# Designing a minibinder for an AsnC/Lrp ligand binding domain

The target is the transcription regulator AsnC/Lrp ligand binding domain-containing protein from an Actinomycetota bacterium.

Target sequence: MKAYILINAGLGIVSDVLDDLRKIDEIKSANSTIGPYDIIALIESSDLSSLGNTIVQKIQKVPGVSKTLTCMIIE

Starting binder: DDVDREFDDYFDAFMYAVESALEIVEEVRKELEEGDYEDRYYKFKFKYKGYPVTVEIEVVRGRIDVTITLPNNMVIKIVR

Predicted structure:
Amino acid sequence: MKAYILINAGLGIVSDVLDDLRKIDEIKSANSTIGPYDIIALIESSDLSSLGNTIVQKIQKVPGVSKTLTCMIIE
Amino acid sequence: DDVDREFDDYFDAFMYAVESALEIVEEVRKELEEGDYEDRYYKFKFKYKGYPVTVEIEVVRGRIDVTITLPNNMVIKIVR
Repeated sequence: MKAYILINAGLGIVSDVLDDLRKIDEIKSANSTIGPYDIIALIESSDLSSLGNTIVQKIQKVPGVSKTLTCMIIE
Repeated sequence: DDVDREFDDYFDAFMYAVESALEIVEEVRKELEEGDYEDRYYKFKFKYKGYPVTVEIEVVRGRIDVTITLPNNMVIKIVR
């Protein structure tokens, strides 16, 4: 199961947030972007419950994460 | 303790919102397969374990767009 997550971070800390996100095993890539969000990350998980746990228990707990938009990929 | 409990309840609200939306998406998919292509819009507002949840489902020309809004600036989009 794959999802893209768009993340806004606090001013001046995007690099620190990226470093912390890249430590999360389920995050296969994380990059800064140009647009209404600062970061885009690709998440790969075995099922919906694991995906939700990653978002709620890991990504949202990273210091500096303010807004998230999760785009779930349905095949 | 209270912080950990709040995260567990929030996770439960997240799962409930997404799973409920996916059930509706499956029903809409079956209606589309049966030839019902009329545009539709559903908006559900409710609380789950104290967390306000909004689920919006828009069906336009056979495309199903789901938007789920949860507290703490969390938005979830589900497409098809």

Every structure and every effect on binding described here comes from a computational prediction, not a measurement.

## Candidate 1: Tyr10Leu

Tyr10 sits on the binder's helix, against the target's Val56. Replacing it with leucine is predicted to be highly advantageous, and this candidate becomes the incumbent.

Leu10 keeps the Val56 contact, while the binder's Lys77 loses touch with target Leu69. The contacts alone do not explain the gain, but a compact aliphatic side chain may fit beside valine better than a bulky phenol ring.

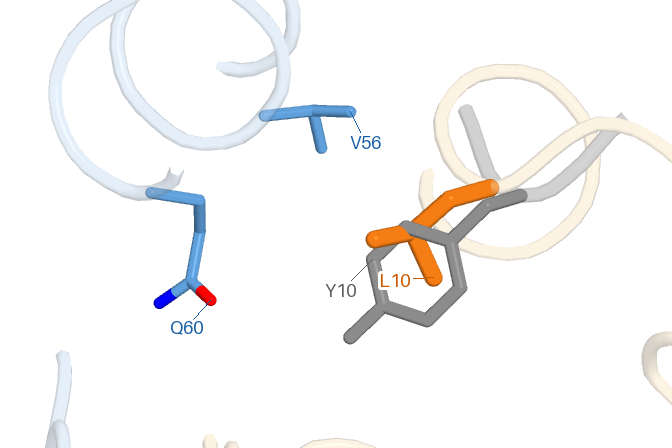
Tyr10Leu near target Val56 and Gln60, with the old side chain in gray, the new one in orange and target residues in blue. In every panel, a dashed line is a polar contact in that particular model; some don't hold up in repeat predictions, and the text doesn't count them.

## Candidate 2: Phe11Trp and Met74His

The binder's helical Phe11 lies across target Ser49, Gly52, Asn53 and Val56, and its Met74, on a strand, meets target Gln60. Together, the replacements greatly reduce predicted binding, so the incumbent stays.

The binder can no longer be placed reliably. Tryptophan may be too large to lie against the target helix, or histidine may be a poor substitute for flexible methionine.

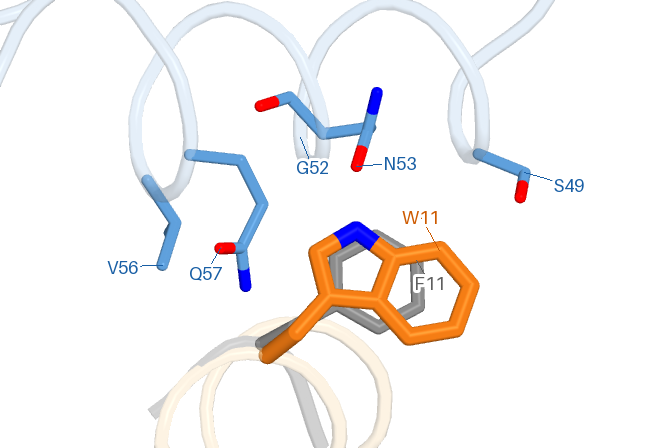
Phe11Trp beside target Ser49, Gly52, Asn53 and Val56.

## Candidate 3: Phe11Tyr

This replacement adds a hydroxyl to the ring covering target Ser49, Gly52, Asn53 and Val56. It is predicted to be tolerated, with no clear gain, and the incumbent keeps phenylalanine.

Tyr11 hydrogen bonds to Ser49, including its backbone, and retains the other contacts. The new bonds may only repay the cost of taking polar groups out of water.

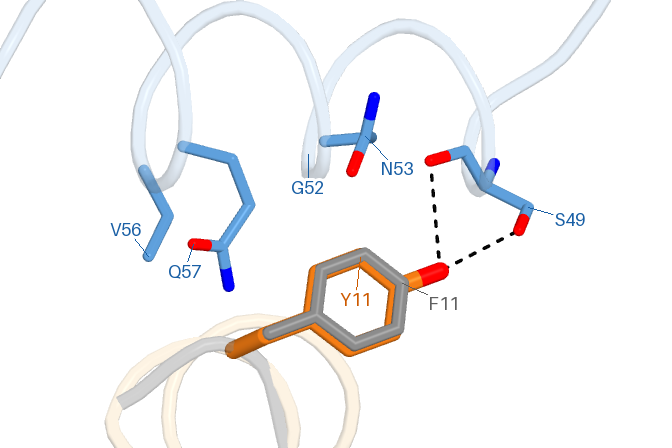
Phe11Tyr with target Ser49, Gly52, Asn53 and Val56.

## Candidate 4: Leu10Tyr and Asn73Asp

Leu10 contacts target Val56, while the binder's loop residue Asn73 rests against target Lys67 and shares a backbone hydrogen bond with Thr68. The pair is predicted to destabilize the complex strongly and is discarded.

Both positions keep their partners, and the binder's Phe7 and Lys77 regain contact with target Lys61 and Leu69, respectively. Undoing the first replacement could account for the loss by itself, so the effect of aspartate remains unclear.

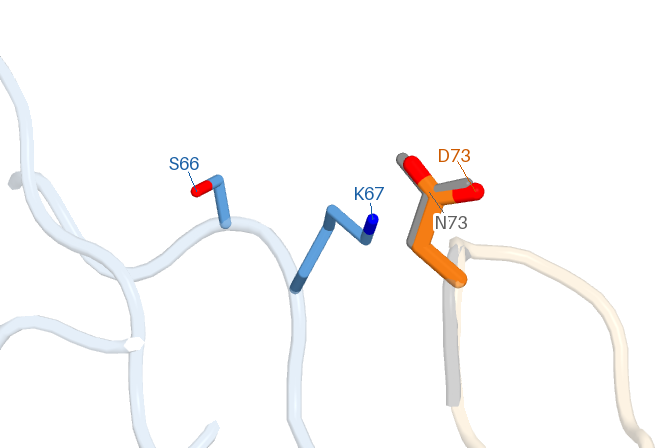
Asn73Asp next to target Ser66 and Lys67.

## Candidate 5: Lys77Gln

On the binder's strand, Lys77 pairs through its backbone with target Thr70 and Met72 and also touches Cys71. With glutamine, predicted binding is essentially unchanged, and lysine is retained.

Gln77 preserves the backbone bonds and touches target Leu69 instead of Cys71. This position probably contributes mainly through strand pairing, which needs no positive charge.

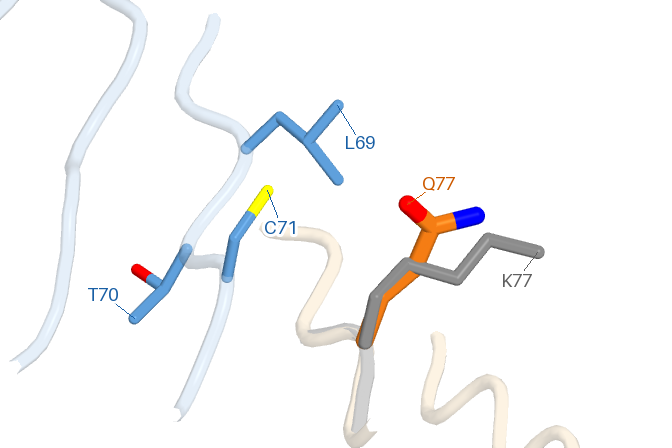
Lys77Gln alongside target Leu69, Thr70 and Cys71.

## Candidate 6: Met15His and Ile76Tyr

Met15 reaches from the binder's helix to target Leu48 and Ser49, and Ile76 reaches from its strand to target Thr70 and Met72. This combination is predicted to be severely damaging, leaving the incumbent in place.

No dependable binding arrangement emerges. Histidine brings polarity next to a leucine, and tyrosine may crowd the paired strands, so either could be responsible.

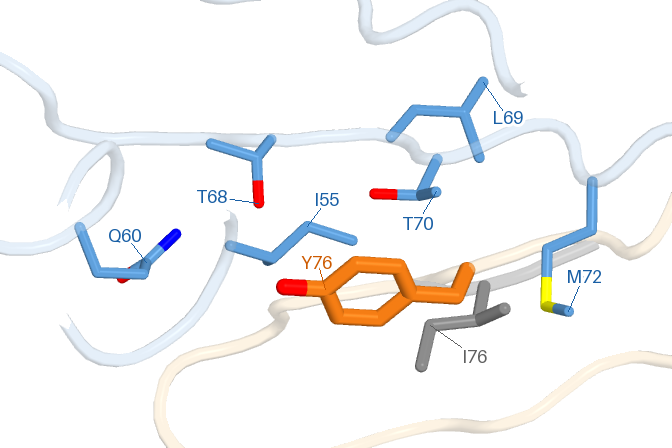
Ile76Tyr overlaid on the earlier design's pose, near target Ile55, Thr70 and Met72.

## Candidate 7: Arg5Lys and Met74Glu

The binder's Arg5 has no consistent target contact, whereas its Met74 lies against target Gln60. Predicted binding is sharply reduced, and neither replacement is kept.

Lys5 still has no steady partner. Glu74 hydrogen bonds to target Gln60 and Thr70, and the binder's Asn72 and Val79 gain hydrogen bonds to target Gln60 and Ile74, respectively. Partly burying a carboxylate may cost more than these bonds return, although its effect is not isolated here.

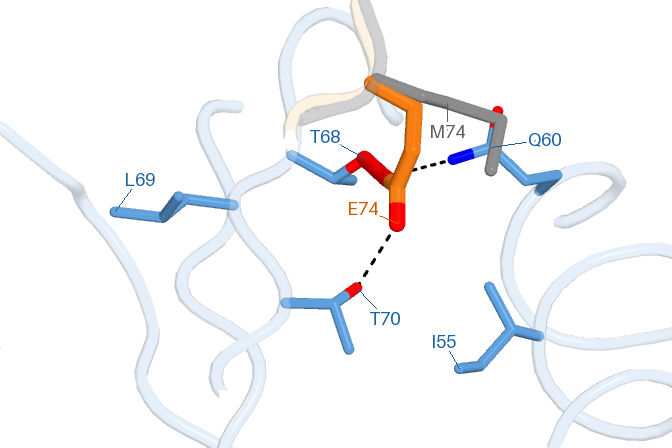
Met74Glu among target Ile55, Gln60, Thr68 and Thr70.

## Candidate 8: Leu22Arg

Leu22, farther along the binder's helix, only grazes target Leu48 and Ile74. Arginine here is predicted to destabilize the complex greatly, so leucine stays.

Arg22 makes similarly marginal contacts, and the binder's Val79 gains a backbone bond to target Ile74. Neither explains the loss. Plausibly, a charge is unwelcome between these hydrophobic residues, or leucine supports the binder's own fold.

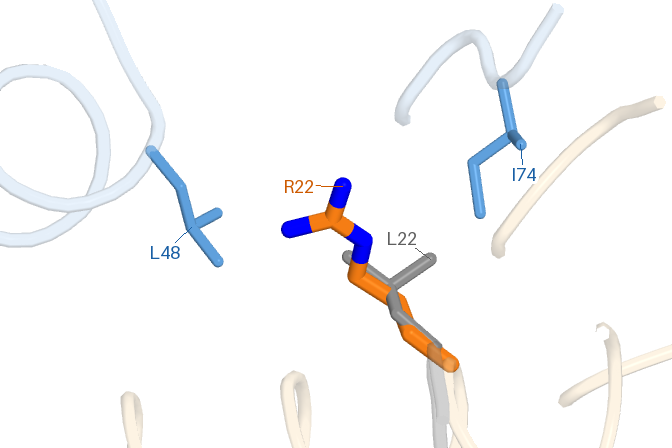
Leu22Arg near target Leu48 and Ile74.

## Candidate 9: Leu22Lys and Asn73Ser

These replacements involve the binder's Leu22, at the fringe of target Leu48 and Ile74, and its Asn73, which contacts target Lys67 and Thr68. They are predicted to be very damaging, and the incumbent holds.

The modelled complex is too uncertain to read contacts from. The result is consistent with position 22 disfavoring positive charge, though serine could also disturb the loop.

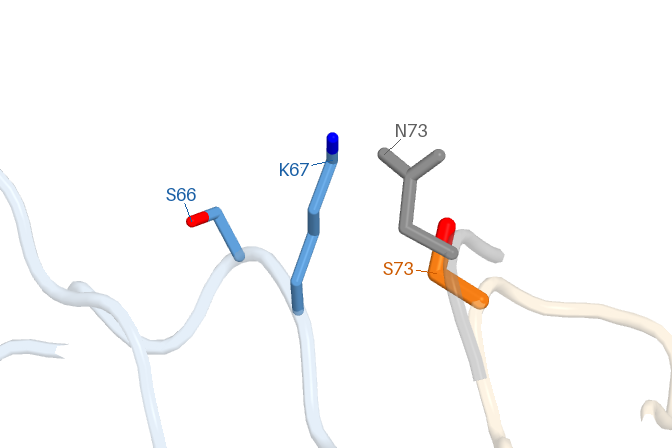
Asn73Ser beside target Ser66 and Lys67.

## Candidate 10: Asn72Ile and Val75Ala

The binder's loop residue Asn72 brushes target Gln60 and Ser66. Its Val75 forms backbone bonds with target Thr68 and Thr70 and leans on Leu69. With both replaced, predicted binding is much reduced, and the candidate is dropped.

Ile72 remains peripheral, and the binder's Val79 gains a backbone bond to target Ile74. Ala75 keeps its backbone bonds but loses Leu69. That loss and alanine's weaker preference for strands offer a likely reason, without ruling out harm from Ile72.

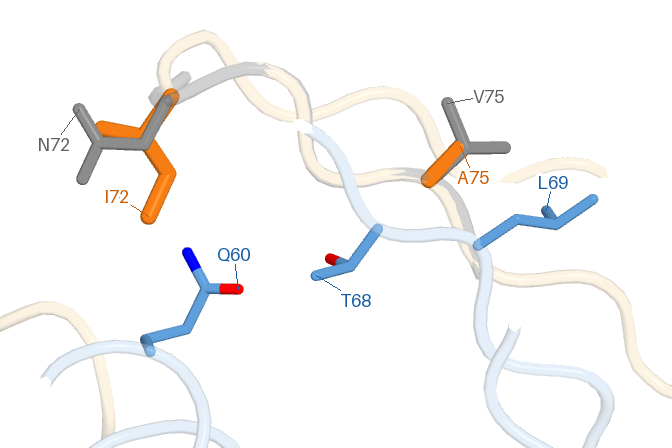
Val75Ala and Asn72Ile with target Gln60, Thr68 and Leu69.

## Candidate 11: Ile76Asn

Here the only change is at the binder's Ile76, which nestles against target Thr70 and Met72. Asparagine is predicted to destabilize the complex severely and is not adopted.

The binder no longer has a well-defined position on the target. Since asparagine is close to isoleucine in size, the likely problems are its polar amide and its poorer suitability for a strand.

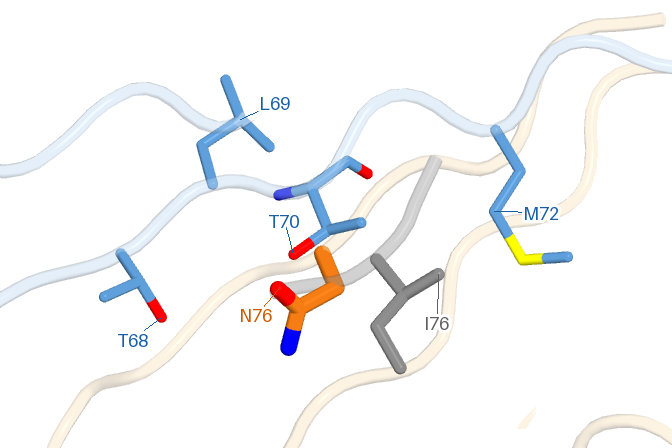
Ile76Asn superimposed on the earlier design's pose, by target Thr70 and Met72.

## Candidate 12: Phe14Arg and Lys77Arg

Phe14, on the binder's helix, covers target Gly52, Ile55 and Val56, while Lys77 pairs with target Thr70 and Met72 and touches Cys71. The two arginines are predicted to be highly damaging, so the incumbent carries on.

There is no trustworthy pose to inspect. Phe14Arg is the stronger suspect, since it puts charge on a nonpolar patch and position 77 has already accepted glutamine, but it is not tested alone.

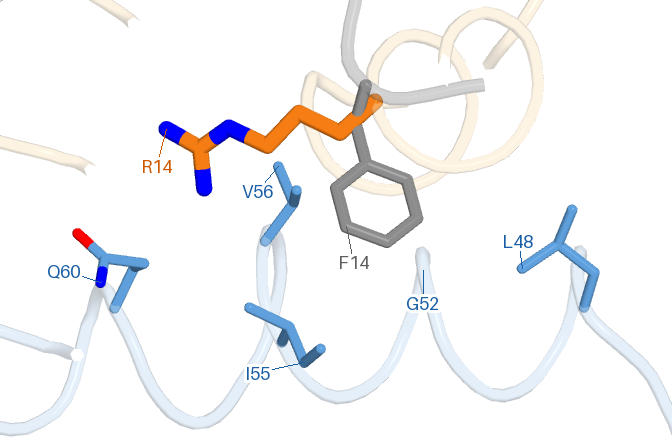
Phe14Arg placed on the earlier design's pose, facing target Gly52, Ile55 and Val56.

## Candidate 13: Leu10Asp

This replacement puts an acid where the binder's Leu10 meets target Val56. Predicted binding is reduced, and leucine remains.

Asp10 still touches Val56 and forms a salt bridge with target Lys61. Elsewhere, the binder's Asn73 hydrogen bonds to the target's Ser66 backbone, and its Met74 and Lys77 reach target Val56 and Leu69, respectively. These additions apparently do not compensate for losing a hydrophobic partner for Val56.

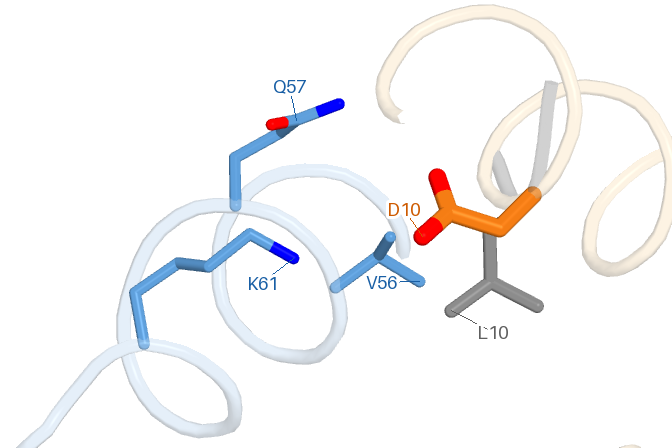
Leu10Asp with target Val56, Gln57 and Lys61.

## Candidate 14: Val18Phe and Asn73Phe

The binder's helical Val18 touches target Leu48 and Met72, and its Asn73 adjoins target Lys67 and Thr68. Phenylalanine at both sites is predicted to destabilize the complex greatly, and neither is carried forward.

The prediction does not settle on a reliable complex. A ring may overfill the space that valine occupies, or the loop may need a backbone shape that asparagine adopts more easily.

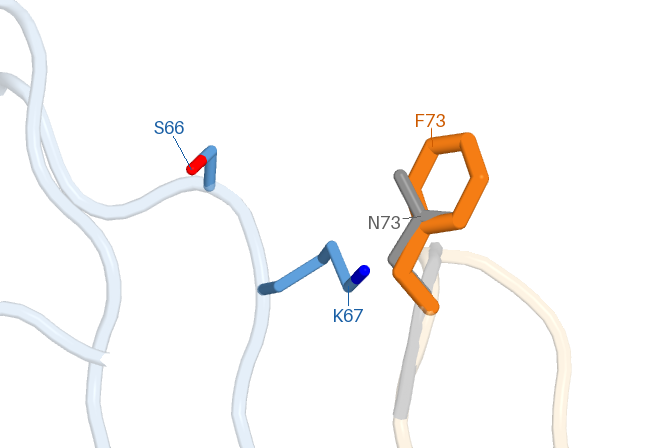
Asn73Phe near target Ser66 and Lys67.

## Candidate 15: Ile76Val and Arg80Gln

The binder's Ile76 contacts target Thr70 and Met72, and its terminal Arg80 only skims target Ile74 and Glu75. Predicted binding is improved, making this the new incumbent, with Leu10 retained.

Val76 keeps both partners, and Gln80 settles against target Ile74. The binder's Val79 also gains contact with target Ile73 and a backbone bond to Ile74, a bond seen in some rejected candidates too. The strand's end may lie closer to the target, but neither replacement can be credited separately.

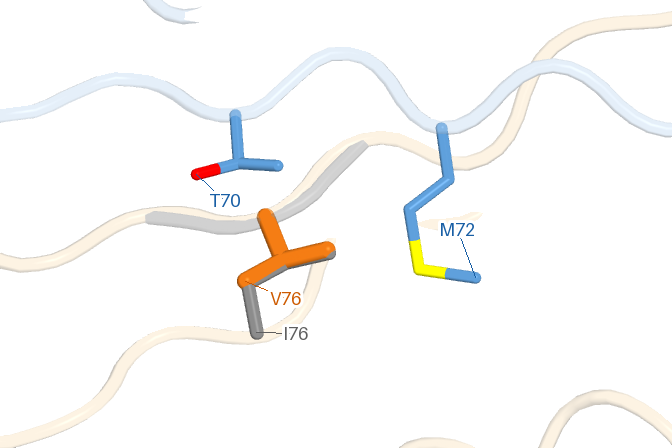
Ile76Val against target Thr70 and Met72.

## Candidate 16: Asn72Glu and Val75Tyr

The binder's Asn72 lies at the edge of target Gln60 and Ser66, while its Val75 pairs with target Thr68 and Thr70 and touches Leu69. Replacing both is predicted to be strongly damaging, and the incumbent stands.

The binder's placement becomes uncertain. Tyrosine may be too bulky beside Leu69, or glutamate may unsettle the loop.

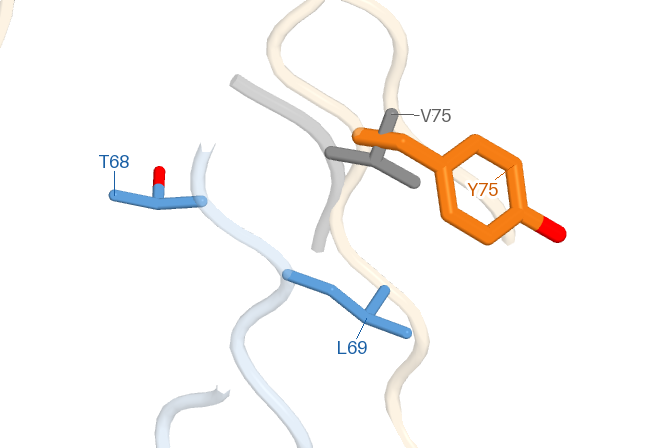
Val75Tyr mapped onto the earlier design's pose, beside target Thr68 and Leu69.

## The resulting design and what the target favors

The best design is candidate 15, carrying Tyr10Leu, Ile76Val and Arg80Gln. Its interface is confidently modelled, and its predicted binding is greatly improved over the start.

Final binder: DDVDREFDDLFDAFMYAVESALEIVEEVRKELEEGDYEDRYYKFKFKYKGYPVTVEIEVVRGRIDVTITLPNNMVVKIVQ

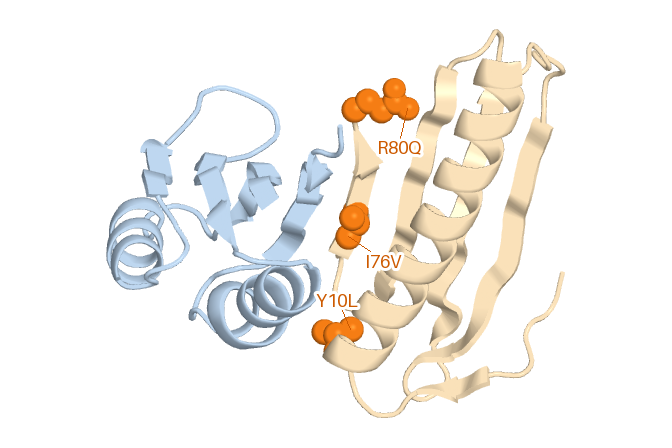
The final complex, with the target in pale blue, the binder in pale orange and side chains that differ from the start as orange spheres.

The predictions favor a binder that combines a hydrophobic helix face with a paired strand. On the helix, Leu10, Phe11 and Phe14 cover the target around Gly52 and Val56, Met15 and Val18 meet target Leu48, and Leu22 and Arg29 reach target Ile74. Leucine is preferred to tyrosine or aspartate at position 10, and position 11 accepts phenylalanine or tyrosine.

The binder's strand pairs through positions 75, 77 and 79 with the target backbone from Thr68 to Ile74. Position 76 favors a branched hydrophobic residue, valine or isoleucine, while position 77 tolerates lysine or glutamine. Glutamine at 80 is favored in combination with Val76.

The predictions argue most directly against asparagine at 76, arginine at 22 and tyrosine at 10. More tentatively, the paired replacements favor keeping binder positions 14, 15 and 74 nonpolar, retaining valine at 18 and 75, and avoiding tryptophan at 11. Giving up a well-fitted hydrophobic side chain for extra hydrogen bonds or a salt bridge brings no predicted benefit in any of these candidates.